The target is a carboxypeptidase regulatory-like domain-containing protein from Pirellulaceae.

Target sequence: MKTVIPSWIVPALLLLGLTGCGSGNSGTVSGTLTVDGEPSGGYFVYFEPTDGNAEAVGGAVADGSYSLTYGRGSTQIPVGEYRVYVTPTDLIDNVPMPKVKVEADYLNRDKTTLVKKVEAGTNVIDLEIPSRKGK

Starting minibinder sequence: SDKEIRELIKNIKEFIKRIKKFIKMVAKNAKRIKKAAKKVKKGKNKKKDLQDLKDLMRRVKEYTKYKYAQLKRDARYIKEQYLEILKKLLQ

Predicted structure:
Amino acid sequence: MKTVIPSWIVPALLLLGLTGCGSGNSGTVSGTLTVDGEPSGGYFVYFEPTDGNAEAVGGAVADGSYSLTYGRGSTQIPVGEYRVYVTPTDLIDNVPMPKVKVEADYLNRDKTTLVKKVEAGTNVIDLEIPSRKGK
Amino acid sequence: SDKEIRELIKNIKEFIKRIKKFIKMVAKNAKRIKKAAKKVKKGKNKKKDLQDLKDLMRRVKEYTKYKYAQLKRDARYIKEQYLEILKKLLQ
């Protein structure tokens, strides 16, 4: 039995695509940071575009949750592919140091294996990172 | 419109506040680096203390670069807001 797609669906999809005034080119990003499966605070998350043509965006991790900001007026993150790395941060007032150290490659923009895609709309991007044992 | 001009002025004032905070953060982190450098000179464990200094400098550099990028995006937003108002006035 063949399913017939109503002809009005195609124009409706095209009309949605034509309304891309910025929302088609960006999305919001939030999620969790877990270290060996446990929520971790005391880190700052960087998302750096892999195309090399723009500076990183970022967000502080609070109670294992983070969200990205693009600028003070926007939470809209450009669509694209991002290299993700973290840093422990005592540089932000009242953010405690992390209790568990992450594996060193994830502290380094050039060594991280985390690559995430940001799409239009709402992106929930959870980050799971192994801990650094004995280091 | 008058509302749009008021919003632009508000955004410029907030941008100036963020610049002031950025300058304070840079100064505070420069003091942290100076303190860490003193520890290397005076410390008994120079190898560890030097590595701690390098790590601090890297973290400060990356966070400063991120905050500066935020300021540049904010400035661009305000410029675009101003140009849009100017465009409407020239109609």

All structures and effects described here come from computation, and none was measured in an experiment.

## Trial 1: V60L + Y66W + Q70R

The binder's Val60 rests against target Leu91, and its Gln70 hydrogen-bonds to target Thr69. Its Tyr66 lies against target Phe44, Tyr46, Val57 and Gly58, hydrogen-bonding to the Gly58 backbone.

Predicted binding is about the same, so the starting sequence remains the working design. Leu60 and Trp66 keep the old packing partners, and Arg70 reaches target Tyr70, but the backbone bonds to Gly58 and Thr69 disappear. Gains and losses may cancel.

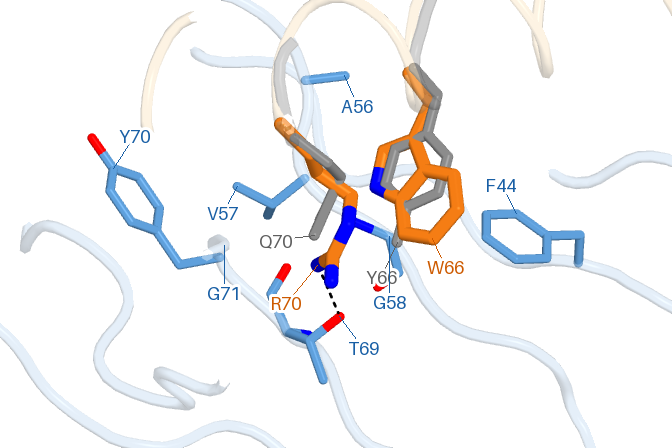
Y66W and Q70R near target Phe44, Val57 and Thr69, with old side chains gray, new ones orange and target residues blue. Here and below, any dashes link polar atoms that lie close in one sampled model; some don't hold up in repeat predictions, and the text doesn't count them.

## Trial 2: R32L

Binder Arg32 touches target Leu91 and hydrogen-bonds to the backbone of target Asp90.

The mutation is expected to make little difference and is dropped. Leucine cannot make that bond and only grazes Leu91, which suggests these contacts are dispensable.

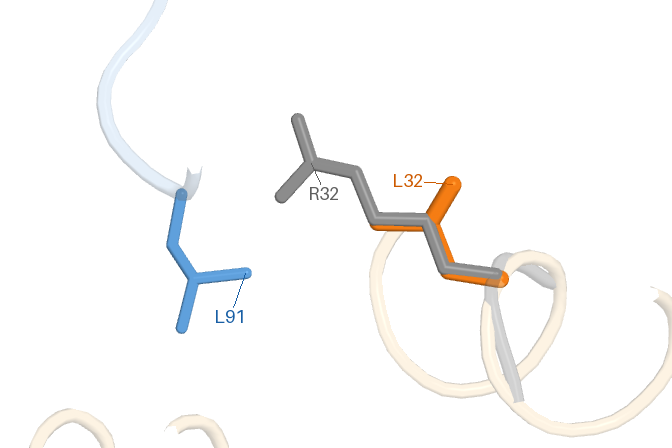
R32L beside target Leu91.

## Trial 3: E62D

Binder Glu62 makes only glancing contact with target Tyr46 and Tyr85.

The change is predicted to help, and it enters the working design. Asp62 settles against Tyr85, while binder Asn11 gains a hydrogen bond to target Arg72 and binder Gln70 one to the target's Tyr70 backbone. Keeping the charge on a shorter side chain may let the helices seat better.

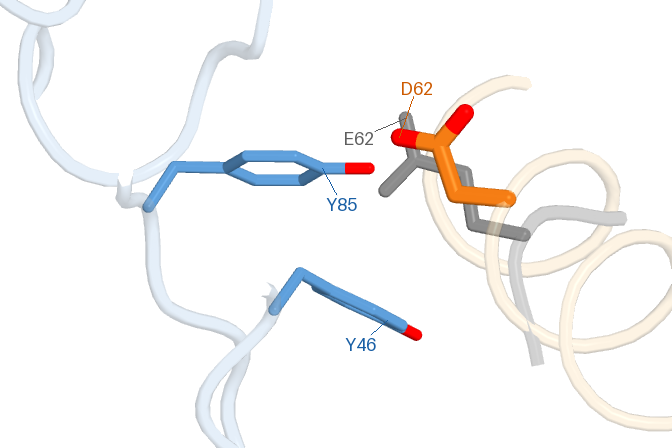
E62D with target Tyr46 and Tyr85.

## Trial 4: K28R

Lys28, on the binder's first helix, forms a salt bridge with target Asp93.

Predicted binding hardly moves, and lysine stays. Arg28 gives up the salt bridge and hydrogen-bonds to the backbone of target Leu91 and Ile92, apparently an even trade.

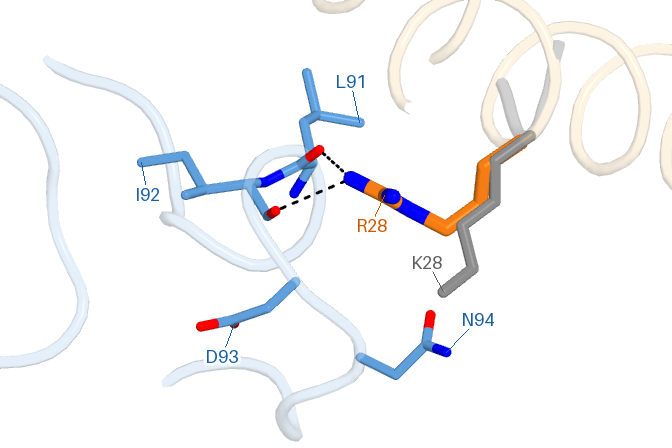
K28R beside the target loop from Leu91 to Asn94.

## Trial 5: N11Y + L56F + R58Y

Binder Asn11 hydrogen-bonds to target Arg72, and binder Leu56 brushes target Leu91. The binder's Arg58 touches target Asn108 and bonds to the Leu107 backbone.

This variant is predicted to bind worse and is set aside. Phe56 meets Leu91 more fully and Tyr58 bonds to the backbone of target Arg109, but Tyr11 loses the bond to Arg72. The rings may not repay the polar contacts they displace, though no single mutation can be blamed.

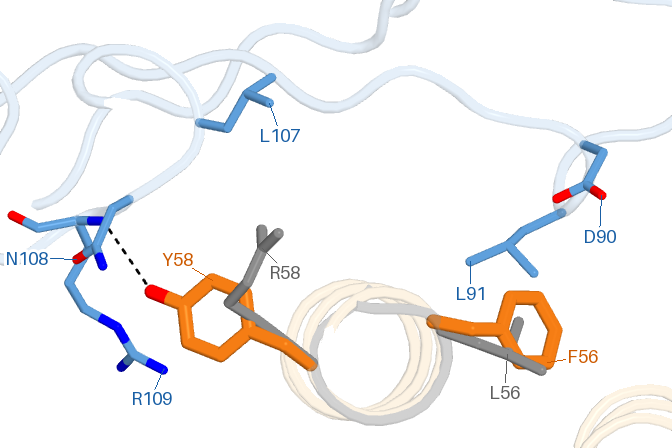
R58Y and L56F near target Leu91 and Leu107 to Arg109.

## Trial 6: N29Q + R59W + R73M

Binder Asn29 skims target Leu91, and binder Arg59 forms a salt bridge with target Asp90. The binder's Arg73 lies against target Tyr70 and hydrogen-bonds to the backbone of Glu55, Ala56 and Tyr70.

The combination is expected to hurt badly and is discarded. The model cannot place this binder reliably, so its contacts cannot be read. Removing both arginines' polar anchors is a plausible cause.

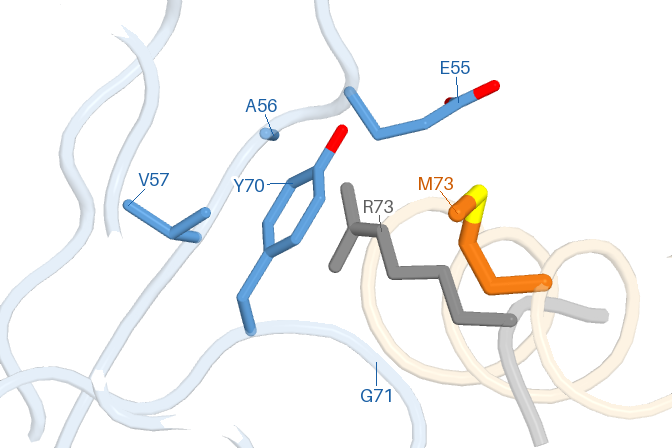
R73M with target Glu55, Ala56 and Tyr70.

## Trial 7: R59I + Q70R + R73Y

The binder's Arg59 pairs with target Asp90, while its Gln70 and Arg73 both bond to the target's Tyr70 backbone.

Predicted binding is far worse, and the working design stands. Ile59 touches target Leu91, Tyr73 lies along target Tyr70 to Arg72, and binder Arg70 makes little contact. The polar bonds at all three positions vanish, and nonpolar contact seems a poor substitute.

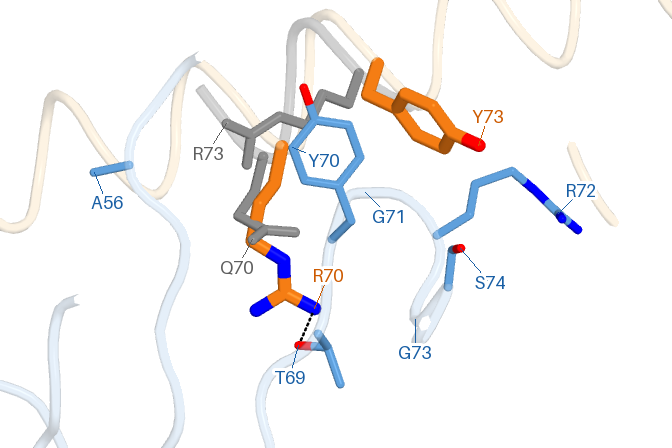
R73Y and Q70R along target Thr69 to Ser74.

## Trial 8: A69Q

The binder's small Ala69 sits against target Glu55.

Glutamine is predicted to hurt and is not kept. It adds a hydrogen bond to the target's Ala56 backbone, while binder Arg73 and Arg76 form salt bridges with Glu55, and Arg73 releases that residue's backbone. These contacts do not explain the decline, though extra bulk may be unwelcome here.

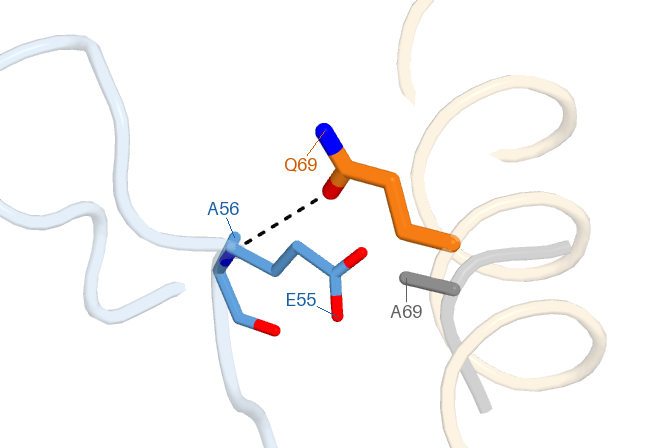
A69Q beside target Glu55 and Ala56.

## Trial 9: Y77F

Binder Tyr77 leans on target Arg72.

Removing its hydroxyl leaves predicted binding essentially unchanged, so tyrosine remains. Phe77 has no lasting contact with the target, suggesting that the tyrosine contributes little.

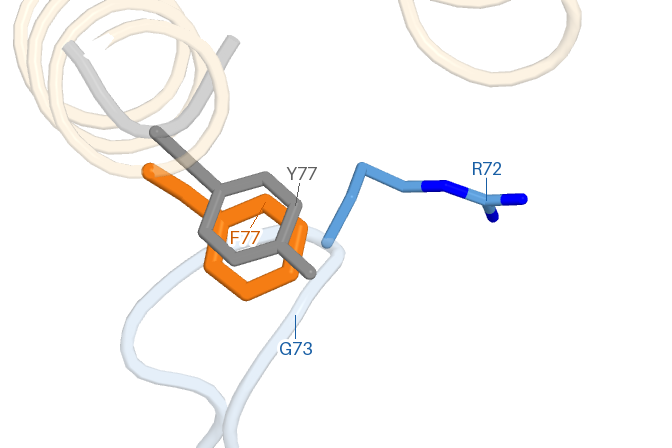
Y77F near target Arg72 and Gly73.

## Trial 10: R18E + K28R + A69G

Binder Arg18 lies at the fringe of target Arg72, a like charge. The binder's Lys28 pairs with target Asp93, and its Ala69 touches target Glu55.

This design is predicted to bind better, and all three mutations are carried forward. Arg28 bonds to the backbone of target Leu91 and Ile92, Gly69 scarcely reaches Glu55, and Glu18 has no stable partner. Since K28R alone was neutral, relief of charge repulsion or extra room near Glu55 may matter, but neither is tested separately.

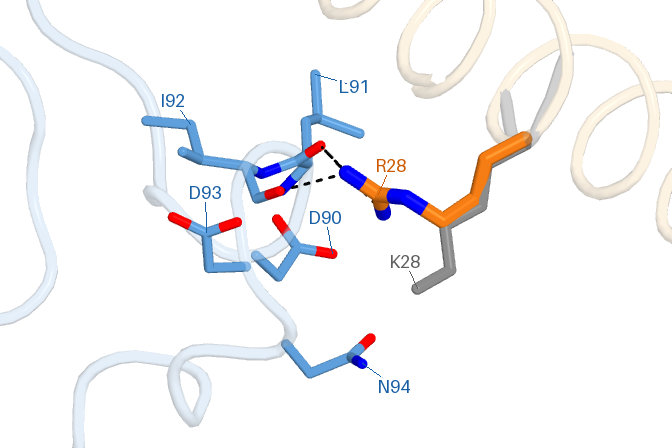
K28R with target Asp90 to Asn94.

## Trial 11: R73D

In the working design, binder Arg73 lies against target Tyr70 and bonds to its backbone.

Aspartate is expected to hurt, so arginine stays. Asp73 touches only target Gly71, and binder Gln70 loses its bond to target Thr69. A short acid cannot donate hydrogen bonds to backbone carbonyls, and nearby target Glu55 may repel it.

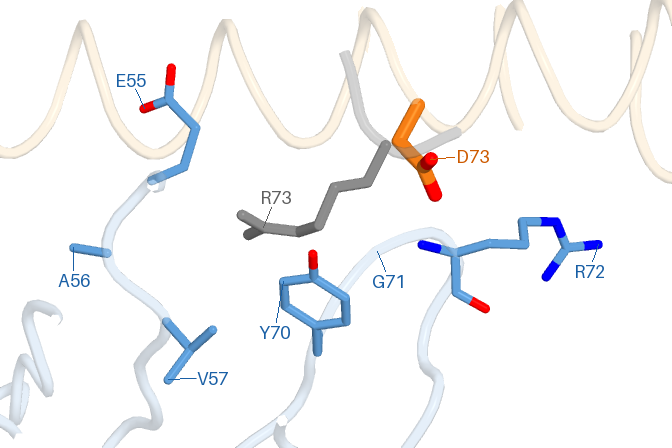
R73D among target Glu55, Tyr70 and Gly71.

## Trial 12: R59F

Binder Arg59 combines its salt bridge to target Asp90 with contact to target Leu91.

The variant is predicted to bind worse and is dropped. Phe59 lies against target Thr87, Thr89 and Leu91, but the salt bridge goes, as do bonds from binder Arg28, Arg32 and Arg58 to the target backbone. The charge pairing probably helps hold this region in place.

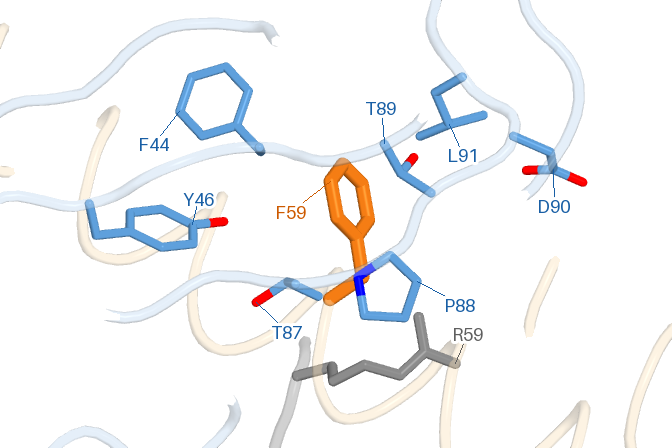
R59F near target Thr87, Asp90 and Leu91.

## Trial 13: R73E

A longer acid now replaces binder Arg73, which touches target Tyr70 and bonds to its backbone.

Predicted binding falls sharply, and the mutation is rejected. Glu73 reaches target Tyr70 and Gly71 but makes no hydrogen bond. Reversed charge and a missing donor are again likely causes, although the contacts do not show why glutamate fares worse than aspartate.

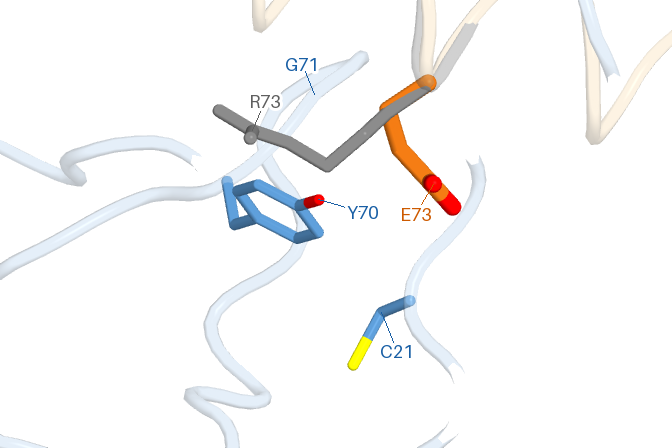
R73E beside target Tyr70 and Gly71.

## Trial 14: Y77R

Binder Tyr77, still resting on target Arg72, becomes arginine.

The swap is expected to help and joins the working design. Arg77 touches target Gly73 and hydrogen-bonds to its backbone, and binder Glu18 now forms a salt bridge with target Arg72. Some hydrogen bonds elsewhere are lost, but a long, flexible donor appears to suit this loop better than either ring.

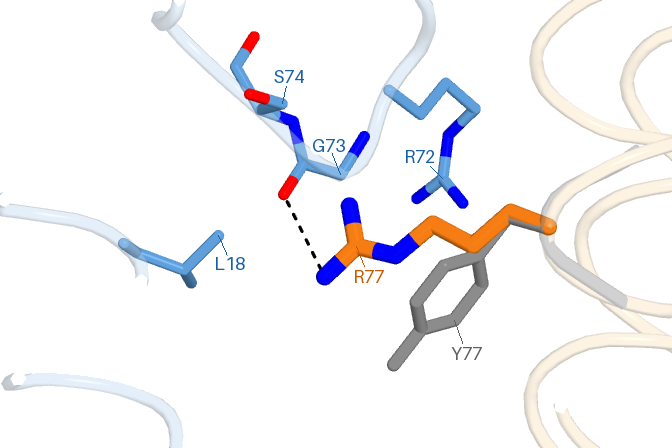
Y77R with target Arg72, Gly73 and Ser74.

## Trial 15: K72L

Binder Lys72 forms a salt bridge with target Glu55.

No real change in binding is predicted, and lysine is retained. Leu72 makes no persistent contact, so the bridge seems to be worth little, as is common for charge pairs exposed to water.

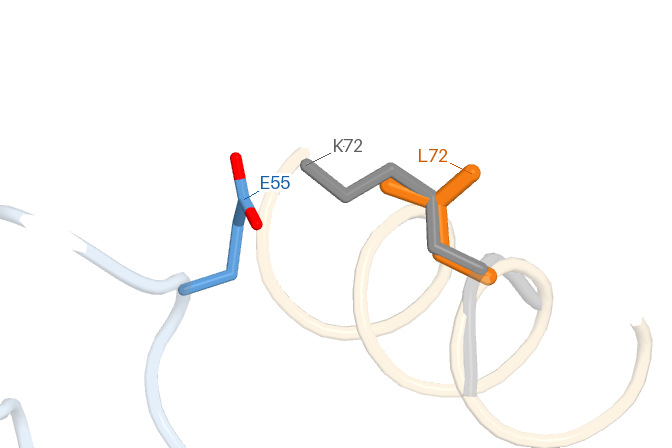
K72L near target Glu55.

## Trial 16: E18Q + Y63L + K72Y

The binder's Glu18 pairs with target Arg72, and its Lys72 with target Glu55. Its Tyr63 contacts target Phe44 and Ile92 and has a backbone hydrogen bond to target Tyr46.

The variant is predicted to bind about as well and is not adopted. Both salt bridges go, though Gln18 still touches Arg72. Leu63 keeps the backbone bond and contacts target Leu91 and Ile92, so a ring may be optional here.

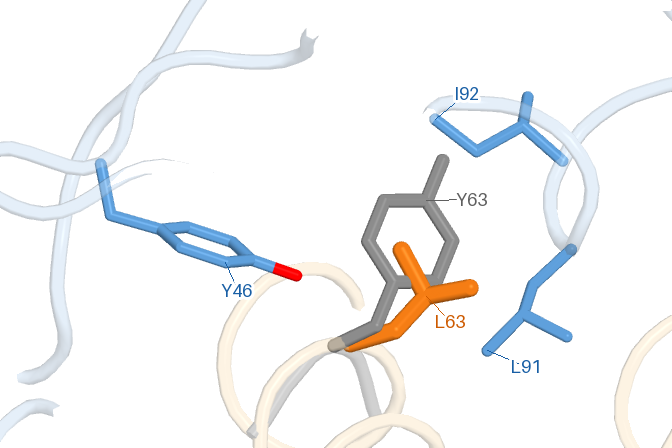
Y63L among target Tyr46, Leu91 and Ile92.

## Trial 17: R28Q + D62E + R73L

Binder Arg28 now only brushes target Leu91, and binder Asp62 sits against target Tyr46 and Tyr85. The binder's Arg73 touches target Tyr70 and bonds to the backbone of target Glu55 and Ala56.

Together these mutations are expected to hurt, and none is kept. Gln28 loses contact, Glu62 adds a hydrogen bond to Tyr85, and Leu73 retains only packing contacts. Losing Arg73 and undoing E62D could both contribute.

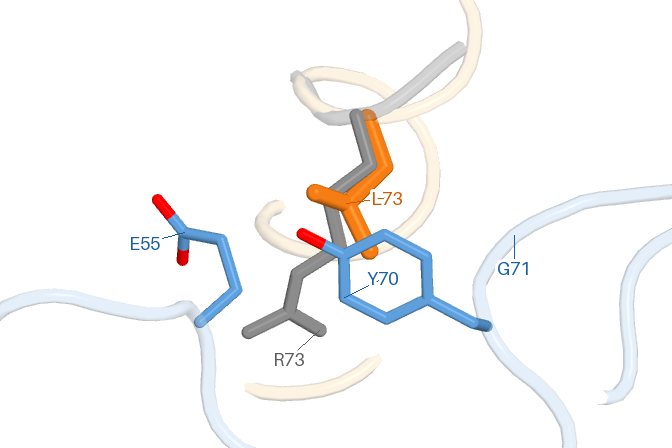
R73L with target Glu55, Tyr70 and Gly71.

## What the predictions favor

The best design comes from trial 14 and carries R18E + K28R + E62D + A69G + Y77R. It is predicted to bind far better than the start, with a confidently modelled interface.

Final sequence: SDKEIRELIKNIKEFIKEIKKFIKMVARNAKRIKKAAKKVKKGKNKKKDLQDLKDLMRRVKDYTKYKYGQLKRDARRIKEQYLEILKKLLQ

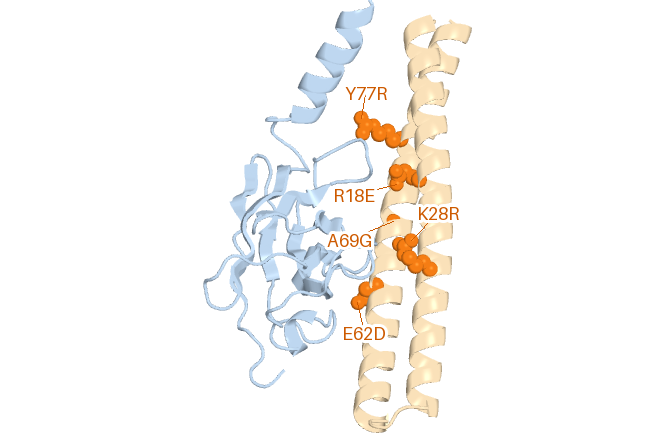
The final complex, with the target pale blue, the binder pale orange and side chains that differ from the start as orange spheres.

The binder's second helix carries most of the interface. The predictions favor hydrophobic side chains at binder positions 60, 63 and 66, covering target Phe44, Tyr46, Val57, Leu91 and Ile92, with some latitude in shape. Beside them, aspartate is preferred to glutamate at binder position 62, against target Tyr85.

Around this core, they favor arginines on the binder: Arg59 for target Asp90, Arg73 for the backbone around target Glu55 and Tyr70, and Arg77 for the target's Gly73 backbone. A small residue at binder position 69 and a non-positive one at 18, facing target Arg72, also look suitable, though their benefit appears only in combination. Binder positions 28, 32 and 72 seem forgiving.

The changes to avoid are an acid at binder position 73, hydrophobic replacements for Arg59 or Arg73, and a longer side chain such as glutamine at 69.